# Editing an antibody Fv against a Ferriphaselus tail assembly chaperone

The site on this tail assembly chaperone from Ferriphaselus posed a mixed chemical problem. Its helices and loops placed aromatic and aliphatic side chains beside polar groups and exposed backbone, so a binder had to cover nonpolar surface while compensating any polar atoms it took away from water.

Target sequence (possibly a single domain of the protein): MINGKTITLSGREFVAPPVNWATFKQFKVEFAQIQQGTWTPDFDVMGSIILQALQRNYPELTEAELGKLLDIANIGIAFSAVMNASGFEDRAPGEAPAAVSPSTGTN

Starting Fv: VH: QVQLQESGPELVKPGASVKISCKASGYSFTNSFMSWVKQSNGKSLEWIGIIYPRNGNINYNQKFKGKATLTVDQASSTAYMQLNSLTSEDSAVYYCVRLEMFWSQKAYWGQGTTLTVSS VL: DIVLTQSPSSIYASLGERVTLTCKASQDINFFLNWFQQKPGKSPKTLIYRAVVLMDGVPSRFSGGGSGQDYSLTISSLEFEDIGIYYCLQAKNRRWTFGGGTRLEIK

The predicted pose of the binder on its target:
Amino acid sequence: MINGKTITLSGREFVAPPVNWATFKQFKVEFAQIQQGTWTPDFDVMGSIILQALQRNYPELTEAELGKLLDIANIGIAFSAVMNASGFEDRAPGEAPAAVSPSTGTN
Amino acid sequence: QVQLQESGPELVKPGASVKISCKASGYSFTNSFMSWVKQSNGKSLEWIGIIYPRNGNINYNQKFKGKATLTVDQASSTAYMQLNSLTSEDSAVYYCVRLEMFWSQKAYWGQGTTLTVSS
Amino acid sequence: DIVLTQSPSSIYASLGERVTLTCKASQDINFFLNWFQQKPGKSPKTLIYRAVVLMDGVPSRFSGGGSGQDYSLTISSLEFEDIGIYYCLQAKNRRWTFGGGTRLEIK
Repeated sequence: MINGKTITLSGREFVAPPVNWATFKQFKVEFAQIQQGTWTPDFDVMGSIILQALQRNYPELTEAELGKLLDIANIGIAFSAVMNASGFEDRAPGEAPAAVSPSTGTN
Repeated sequence: QVQLQESGPELVKPGASVKISCKASGYSFTNSFMSWVKQSNGKSLEWIGIIYPRNGNINYNQKFKGKATLTVDQASSTAYMQLNSLTSEDSAVYYCVRLEMFWSQKAYWGQGTTLTVSS
Repeated sequence: DIVLTQSPSSIYASLGERVTLTCKASQDINFFLNWFQQKPGKSPKTLIYRAVVLMDGVPSRFSGGGSGQDYSLTISSLEFEDIGIYYCLQAKNRRWTFGGGTRLEIK
């Protein structure tokens, strides 16, 4: 199990690891745009990055299964967790993580 | 918690310049956007511009190009807006507004700075 | 620029009444819409982000809805503290536009 941020998606807990090099290379244009502050978010790109990151810890997780767990309300929180685990932090130390669940596992 | 503390009220004469500050705390200043908004008494809100503190990239509303200049000081986590060649039409309340990263789009508002331009 | 048209411009409603405000965008904004409230003499406070997600501490009587170009804010049971002006905001592509506001008064 790779260390990461704990999230809960539709009642299921996950540890969201950093993206790996393969995922970074696949989405290098999007990551560059994020770093420059010019990215226009795309839910399909967000979903793909979330899936590939989670599959590092949950290799049995399918796109279809994740598609049942993600929704408009939680996809941004899930993406933020993957991005924070990958070094793109946008909250101060001590602030509660942007989790969809009220449960434990925040930092 | 996110806090945006703007500088205090300003009373200035026409033709002068003013620099409004917005001190940020409770989040990563360099990884969020800072926007500035004008609200005139009895009028709708107007977007002035947005700055990305990480690299200083700015997008201005064309109406405010030449009127407003946005800067940041990363070391003090402070955003600045300078308004030049003030007229009575610049009298308004000015807000700094933090926008969380593009994918969340949460907006956090400062308390506002009242600017009065009077002869 | 993306034009946001809010309606109605004013609402007079009784305590406990269900109130719905609308915000129409001139083009698809794909849920990138904020709703914020401004009470007399106070700074704005964001209620809803990404069209449907409540900010922490916002009462559950508030809800957001819609998609594409057509969005709504609903207060399920109006309370006295809800008096103020409600605005929509879109921040797509780092260019912000605002609706004209809806003034909410209690009869």

All structures and binding effects described here were predicted by computation, not measured. Binder residues are prefixed VH or VL, and unprefixed residues belong to the target. Numbering is sequential along each chain and follows no antibody scheme.

In the starting model, VH W103 of CDR-H3 lay against a largely hydrophobic surface that included W39, F79 and M83, while several CDRs met the stretch from Q36 to F43. A script chose the edits. Each design was built on and compared with the reference, meaning the best design up to that point, initially the starting Fv.

## 1. VH Y27I, VH N31L and VH Y52S

Together, VH Y27I and VH N31L in CDR-H1 and VH Y52S in CDR-H2 were expected to reduce affinity sharply. In the reference, VH Y27 had only grazed D90 to A92, VH N31 had hydrogen-bonded to the E89 backbone and rested on D90, and VH Y52 had covered Q36 and G37. The variant could not be placed on the target with confidence. Leucine lacks the hydrogen-bonding amide and serine offers little surface, but no single edit could be blamed. The starting Fv remained the reference.

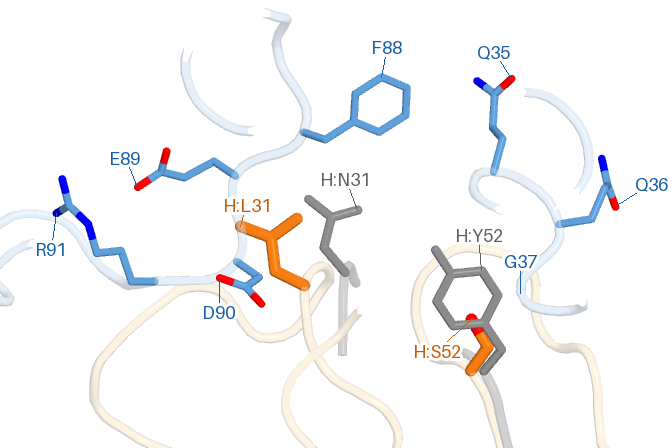
VH Y52S and VH N31L are shown near Q36, G37, E89 and D90, with the variant laid onto the earlier pose, old side chains gray, new ones orange and target residues blue. These views use one predicted model apiece and draw its polar contacts as dashes; some don't hold up in repeat predictions, and the text doesn't count them.

## 2. VL F31I

The CDR-L1 edit VL F31I was expected to hurt binding. The phenylalanine had lain against I72, whereas the isoleucine variant yielded no reliable pose. Both side chains are hydrophobic, so shape may have mattered, though no new contacts were available to test that idea. The edit was discarded.

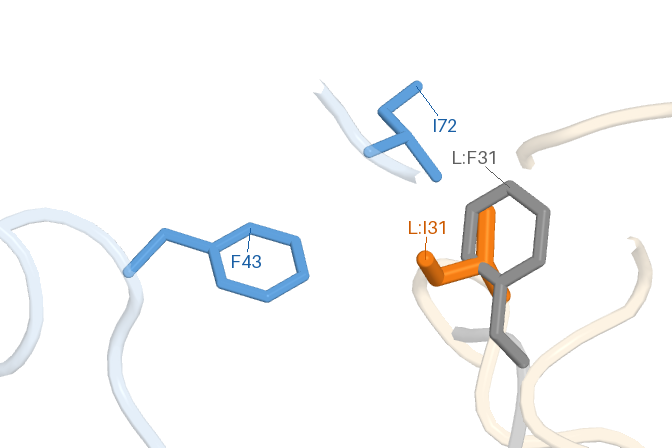
VL F31I is shown with target residues F43 and I72.

## 3. VH Y27R and VH S28R

Placing two arginines in CDR-H1, VH Y27R and VH S28R, was expected to enhance affinity. The pose shifted. VH R27 found no stable partner, and VH R28 lay against the like-charged R91, whereas the serine had rested on D90. Nearby, VH F29 and VH T30 gained backbone hydrogen bonds with E95, and VH T30 met A92. The benefit may have come from this repositioning, since the arginines' own contacts did not explain it. This design became the reference.

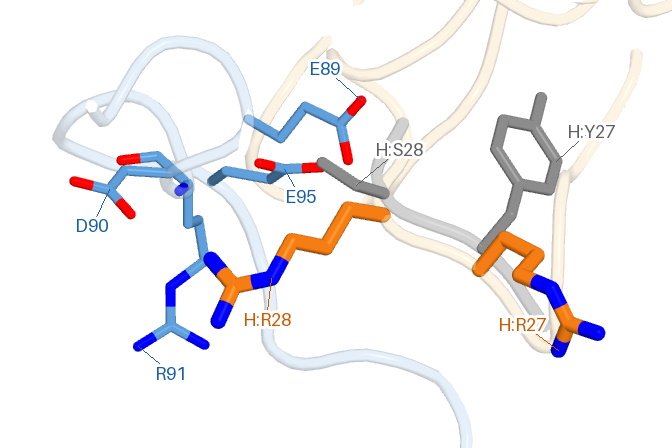
VH Y27R and VH S28R are shown near D90, R91 and E95, with the old binder laid onto the new pose.

## 4. VL R94L

A large loss of affinity was expected from VL R94L in CDR-L3. The arginine had hydrogen-bonded to the G37 backbone while lying along G37 and T38; with leucine, the binding mode became uncertain. A long side chain tipped with hydrogen-bond donors plausibly suited this exposed backbone better than a hydrocarbon. VL R94 was retained.

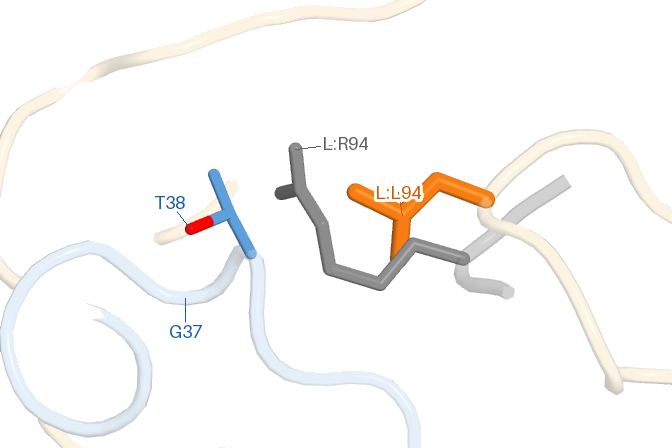
VL R94L is shown beside G37 and T38 of the target.

## 5. VH M101W, VL N30Q and VL F31G

The combination of VH M101W in CDR-H3 with VL N30Q and VL F31G in CDR-L1 was expected to help. Tryptophan reached I34, where methionine had lacked a steady contact. The longer glutamine kept the asparagine's contact with F43 and added a hydrogen bond to its backbone, while glycine gave up most of the contact with I72.

Elsewhere, VL K92 bonded to the P41 backbone, VL V52 met A73 and VH N31 met D90, although VH T30 lost E95. Credit could not be divided, but a ring at VL position 31 was evidently dispensable in this setting. All three edits passed into the reference.

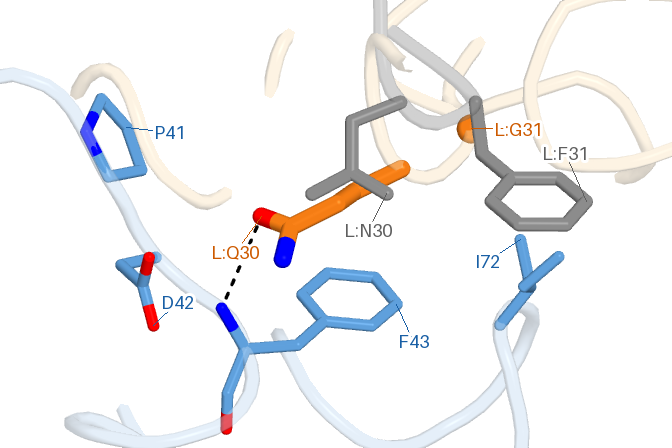
VL N30Q and VL F31G are shown with P41, D42, F43 and I72.

## 6. VH Y52M

On its own, VH Y52M was expected to reduce affinity greatly. Tyrosine had spanned Q36 and G37 at the end of a target helix, but methionine reached only G37. A flat, rigid ring probably covered this surface better than a flexible chain, a reading consistent with the serine in design 1. The tyrosine stayed.

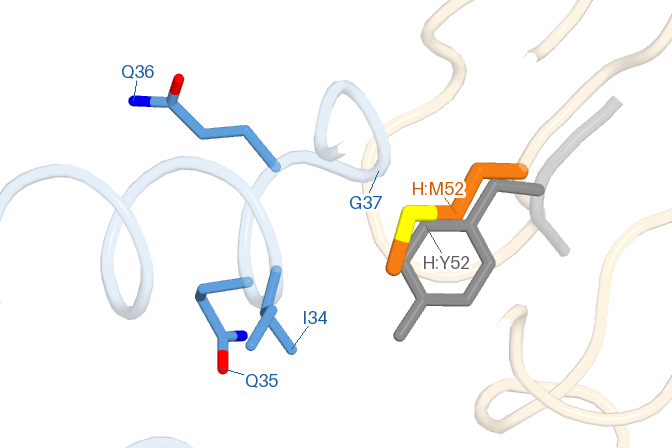
VH Y52M is shown against the target segment from I34 to G37.

## 7. VH F102I

VH F102I in CDR-H3 was expected to leave affinity about the same. Phenylalanine had touched I34, G37, W39 and P41, of which isoleucine kept only P41. Its neighbor VH W103 gained a hydrogen bond to S80, which may have offset the lost packing. The reference did not change.

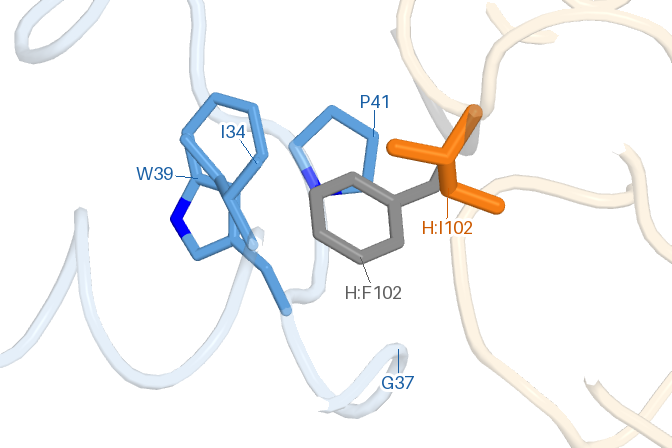
VH F102I is shown among I34, G37, W39 and P41.

## 8. VL R50A

Truncating a CDR-L2 arginine through VL R50A was expected to hurt. The arginine had hydrogen-bonded to the backbone of I72 and A73, whereas alanine merely brushed I72. VH W103 gained contact with P41 and a bond to S80, but these apparently did not make up for leaving the loop backbone without its partner. The edit was not kept.

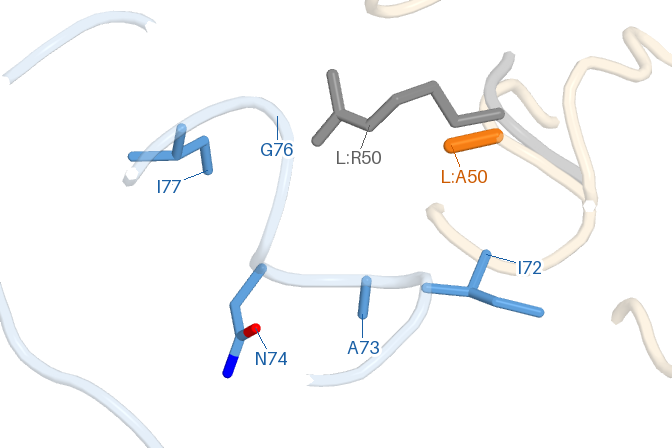
VL R50A is shown near I72, A73 and G76.

## 9. VH T30K and VL R50Y

Pairing VH T30K in CDR-H1 with VL R50Y was expected to reduce affinity. The threonine had scarcely reached A92, and the lysine made a backbone hydrogen bond with D90. The tyrosine settled against G76 but lost the arginine's bonds to I72 and A73, while VH W103 again gained P41 and S80. By analogy with design 8, the missing arginine was the likelier cause, although the edits were not separated. Neither was carried forward.

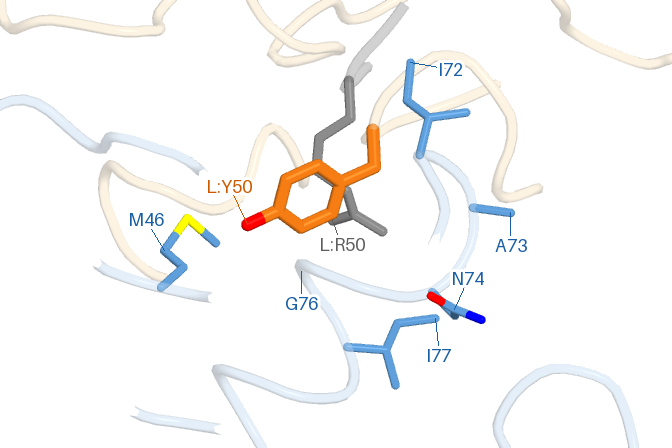
VL R50Y is shown with M46, I72, A73 and G76.

## 10. VH R27K

No appreciable change in affinity was expected from VH R27K. Arginine had been only marginally in touch with E95, and lysine made no lasting contact. An exchange that conserved charge at the edge of the interface presumably had little to disturb. The reference kept VH R27.

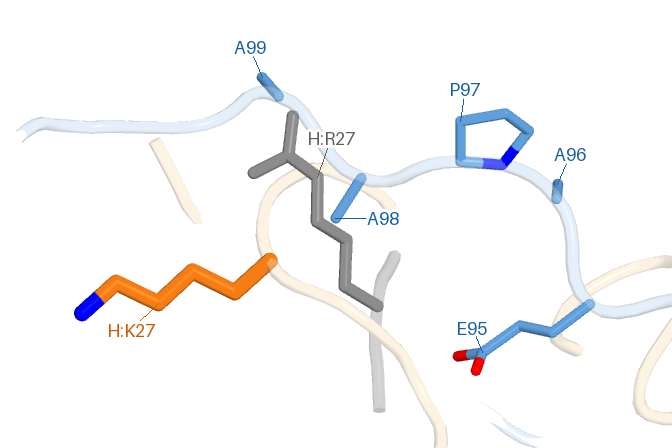
VH R27K is shown near the target segment from E95 to A99.

## 11. VH R27P and VL R50T

VH R27P with VL R50T was expected to hurt binding. Proline lost the faint contact with E95, and threonine only skimmed I72, forming neither of the arginine's backbone bonds. The pose shifted, with VH W103 leaving I34 and bonding to S80. Threonine was probably too short to replace VL R50, though proline may also have altered CDR-H1. Both edits were dropped.

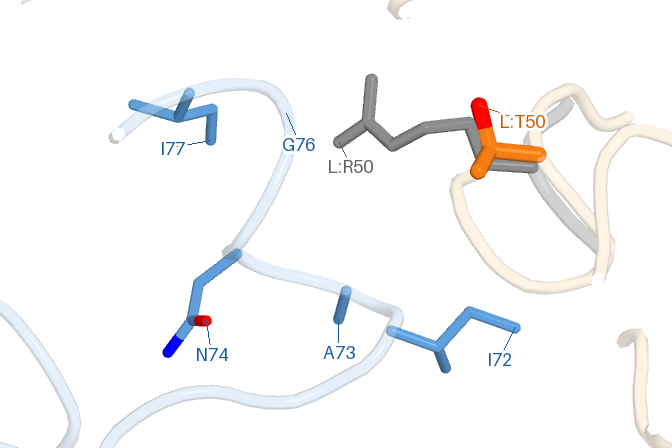
VL R50T is shown beside I72, A73 and G76.

## 12. VH N31F and VL V53I

Affinity was expected to fall steeply with VH N31F and the CDR-L2 edit VL V53I. Phenylalanine spread over F88, E89 and D90 but gave up the asparagine's hydrogen bond to the D90 backbone. Isoleucine rested on A73 as valine had.

The pose shifted: VL R50 lost its bond to A73 and met F43, VH F102 left G37, and VH Y52 and VH W103 gained bonds to the I34 backbone and S80, respectively. A nonpolar ring may have suited the acidic loop poorly, but its effect was not isolated. The reference stood.

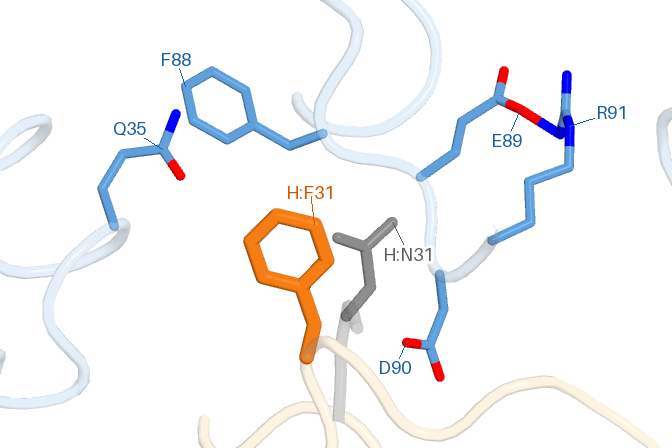
VH N31F is shown with F88, E89 and D90.

## 13. VH F33Q

The single CDR-H1 edit VH F33Q was expected to enhance affinity. Phenylalanine had simply lain against G37, whereas glutamine hydrogen-bonded to its backbone. Glycine leaves its peptide groups accessible, so an amide was plausibly the better partner. VH W103 also gained P41 and the S80 bond, and VL Q30 reached D42, while VH N31 lost packing on D90 and VL F32 left F43. This design replaced the reference.

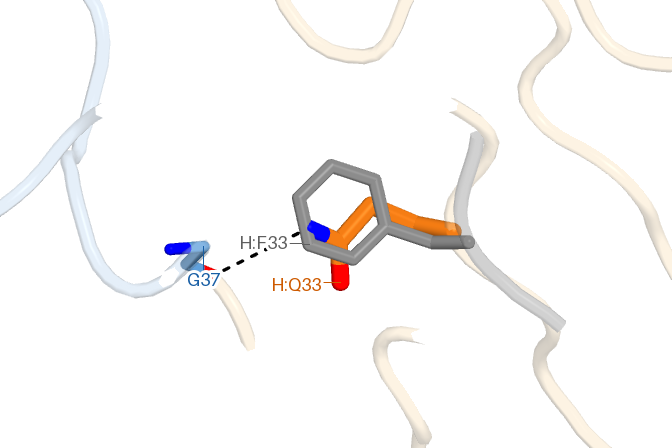
VH F33Q is shown next to G37 of the target.

## 14. VL R50N

VL R50N was expected to reduce affinity. Asparagine barely reached I72 and G76, and the backbone bonds to I72 and A73 disappeared. VL F32 and VL K92 gained packing on F43 and P41, respectively, while VL Q30 lost D42. Since asparagine can also donate hydrogen bonds, arginine's reach or charge seemed to matter beyond polarity alone. The edit was set aside.

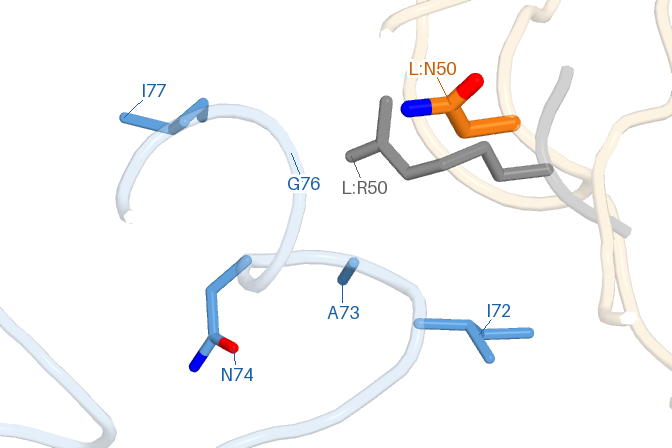
VL R50N is shown with I72, A73 and G76.

## 15. VH R54Y

In CDR-H2, VH R54Y was expected to hurt considerably. Arginine had only grazed Q35, and tyrosine packed against Q36, but the pose shifted. VH Y52 moved from Q36 and G37 to T38, VH N55 lost its bond to the Q36 backbone, and VH R27 approached the like-charged R91. VH N31 did gain a bond to the Q35 backbone. The new ring appeared to have won its contact by displacing its neighbors, and it was not adopted.

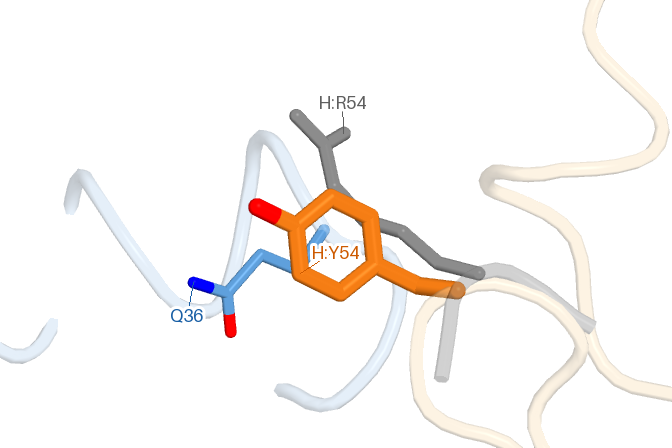
VH R54Y is shown beside Q36, with the old binder laid onto the new pose.

## 16. VL N93Y and VL R94I

The CDR-L3 pair VL N93Y and VL R94I was expected to reduce affinity. Tyrosine rested on T40, as asparagine had. Isoleucine kept the arginine's contact with T38 but lost G37, including the backbone hydrogen bond. VH N55 also lost a bond to Q36, and VH W103 left P41. The result agreed with design 4 in suggesting a need for a donor at VL position 94, though the tyrosine's share was unknown. The reference was unchanged.

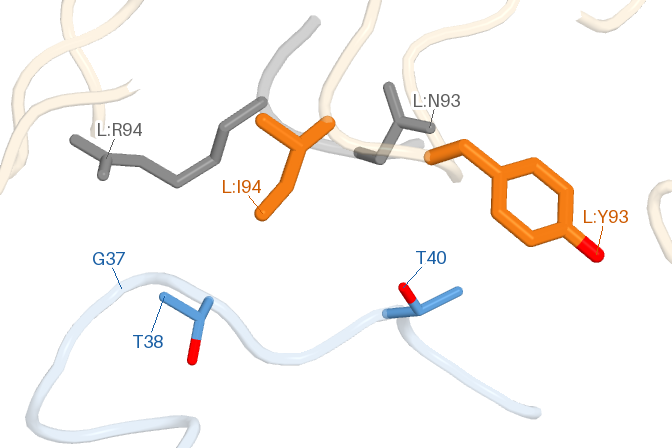
VL N93Y and VL R94I are shown with G37, T38 and T40.

## The final design and what the predictions favored

Design 13 was the best overall, carrying VH Y27R, VH S28R, VH F33Q, VH M101W, VL N30Q and VL F31G. It was expected to bind far more strongly than the starting Fv, and its interface was modelled with confidence.

Final Fv: VH: QVQLQESGPELVKPGASVKISCKASGRRFTNSQMSWVKQSNGKSLEWIGIIYPRNGNINYNQKFKGKATLTVDQASSTAYMQLNSLTSEDSAVYYCVRLEWFWSQKAYWGQGTTLTVSS VL: DIVLTQSPSSIYASLGERVTLTCKASQDIQGFLNWFQQKPGKSPKTLIYRAVVLMDGVPSRFSGGGSGQDYSLTISSLEFEDIGIYYCLQAKNRRWTFGGGTRLEIK

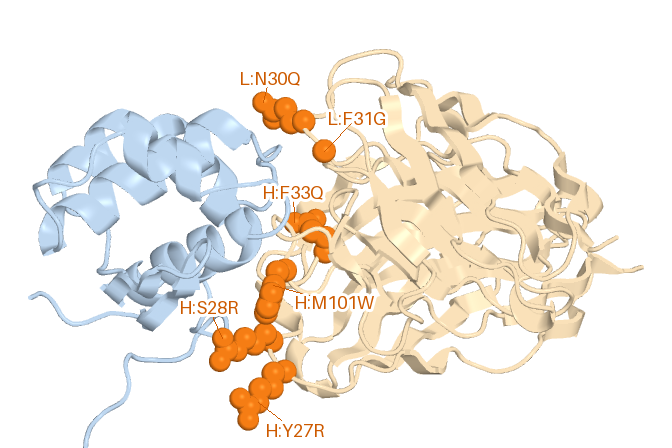
The final complex is shown with the target pale blue, the binder pale orange and the side chains that differ from the start as orange spheres.

Above all, the predictions favored side chains able to hydrogen-bond to the target's backbone. These included long, basic residues at VL R50, facing I72 and A73, and VL R94, facing G37, along with the amide of VH Q33, also at G37. Further backbone bonds, whose individual value was not isolated, joined VH N31 to E89, VH N55 to Q36, VL Q30 to F43 and VL K92 to P41. In the final model, VH R28 formed a salt bridge with D90.

Aromatic surface was favored at VH Y52, over Q36 and G37. VH W103 lay against W39, P41, F79, S80 and M83 and appeared central, although it was never edited. Its bond to S80 arose in both better and worse designs and was no guide to the outcome. VH position 102 tolerated isoleucine, and VH position 27 accepted either arginine or lysine.

The predictions argued against replacing VL R50, giving up the ring of VH Y52, or putting tyrosine at VH position 54. Less directly at VH position 31 than at VL position 94, they also disfavored hydrophobic replacements. At this site, added packing was not expected to repay the loss of established hydrogen bonds to the target's backbone.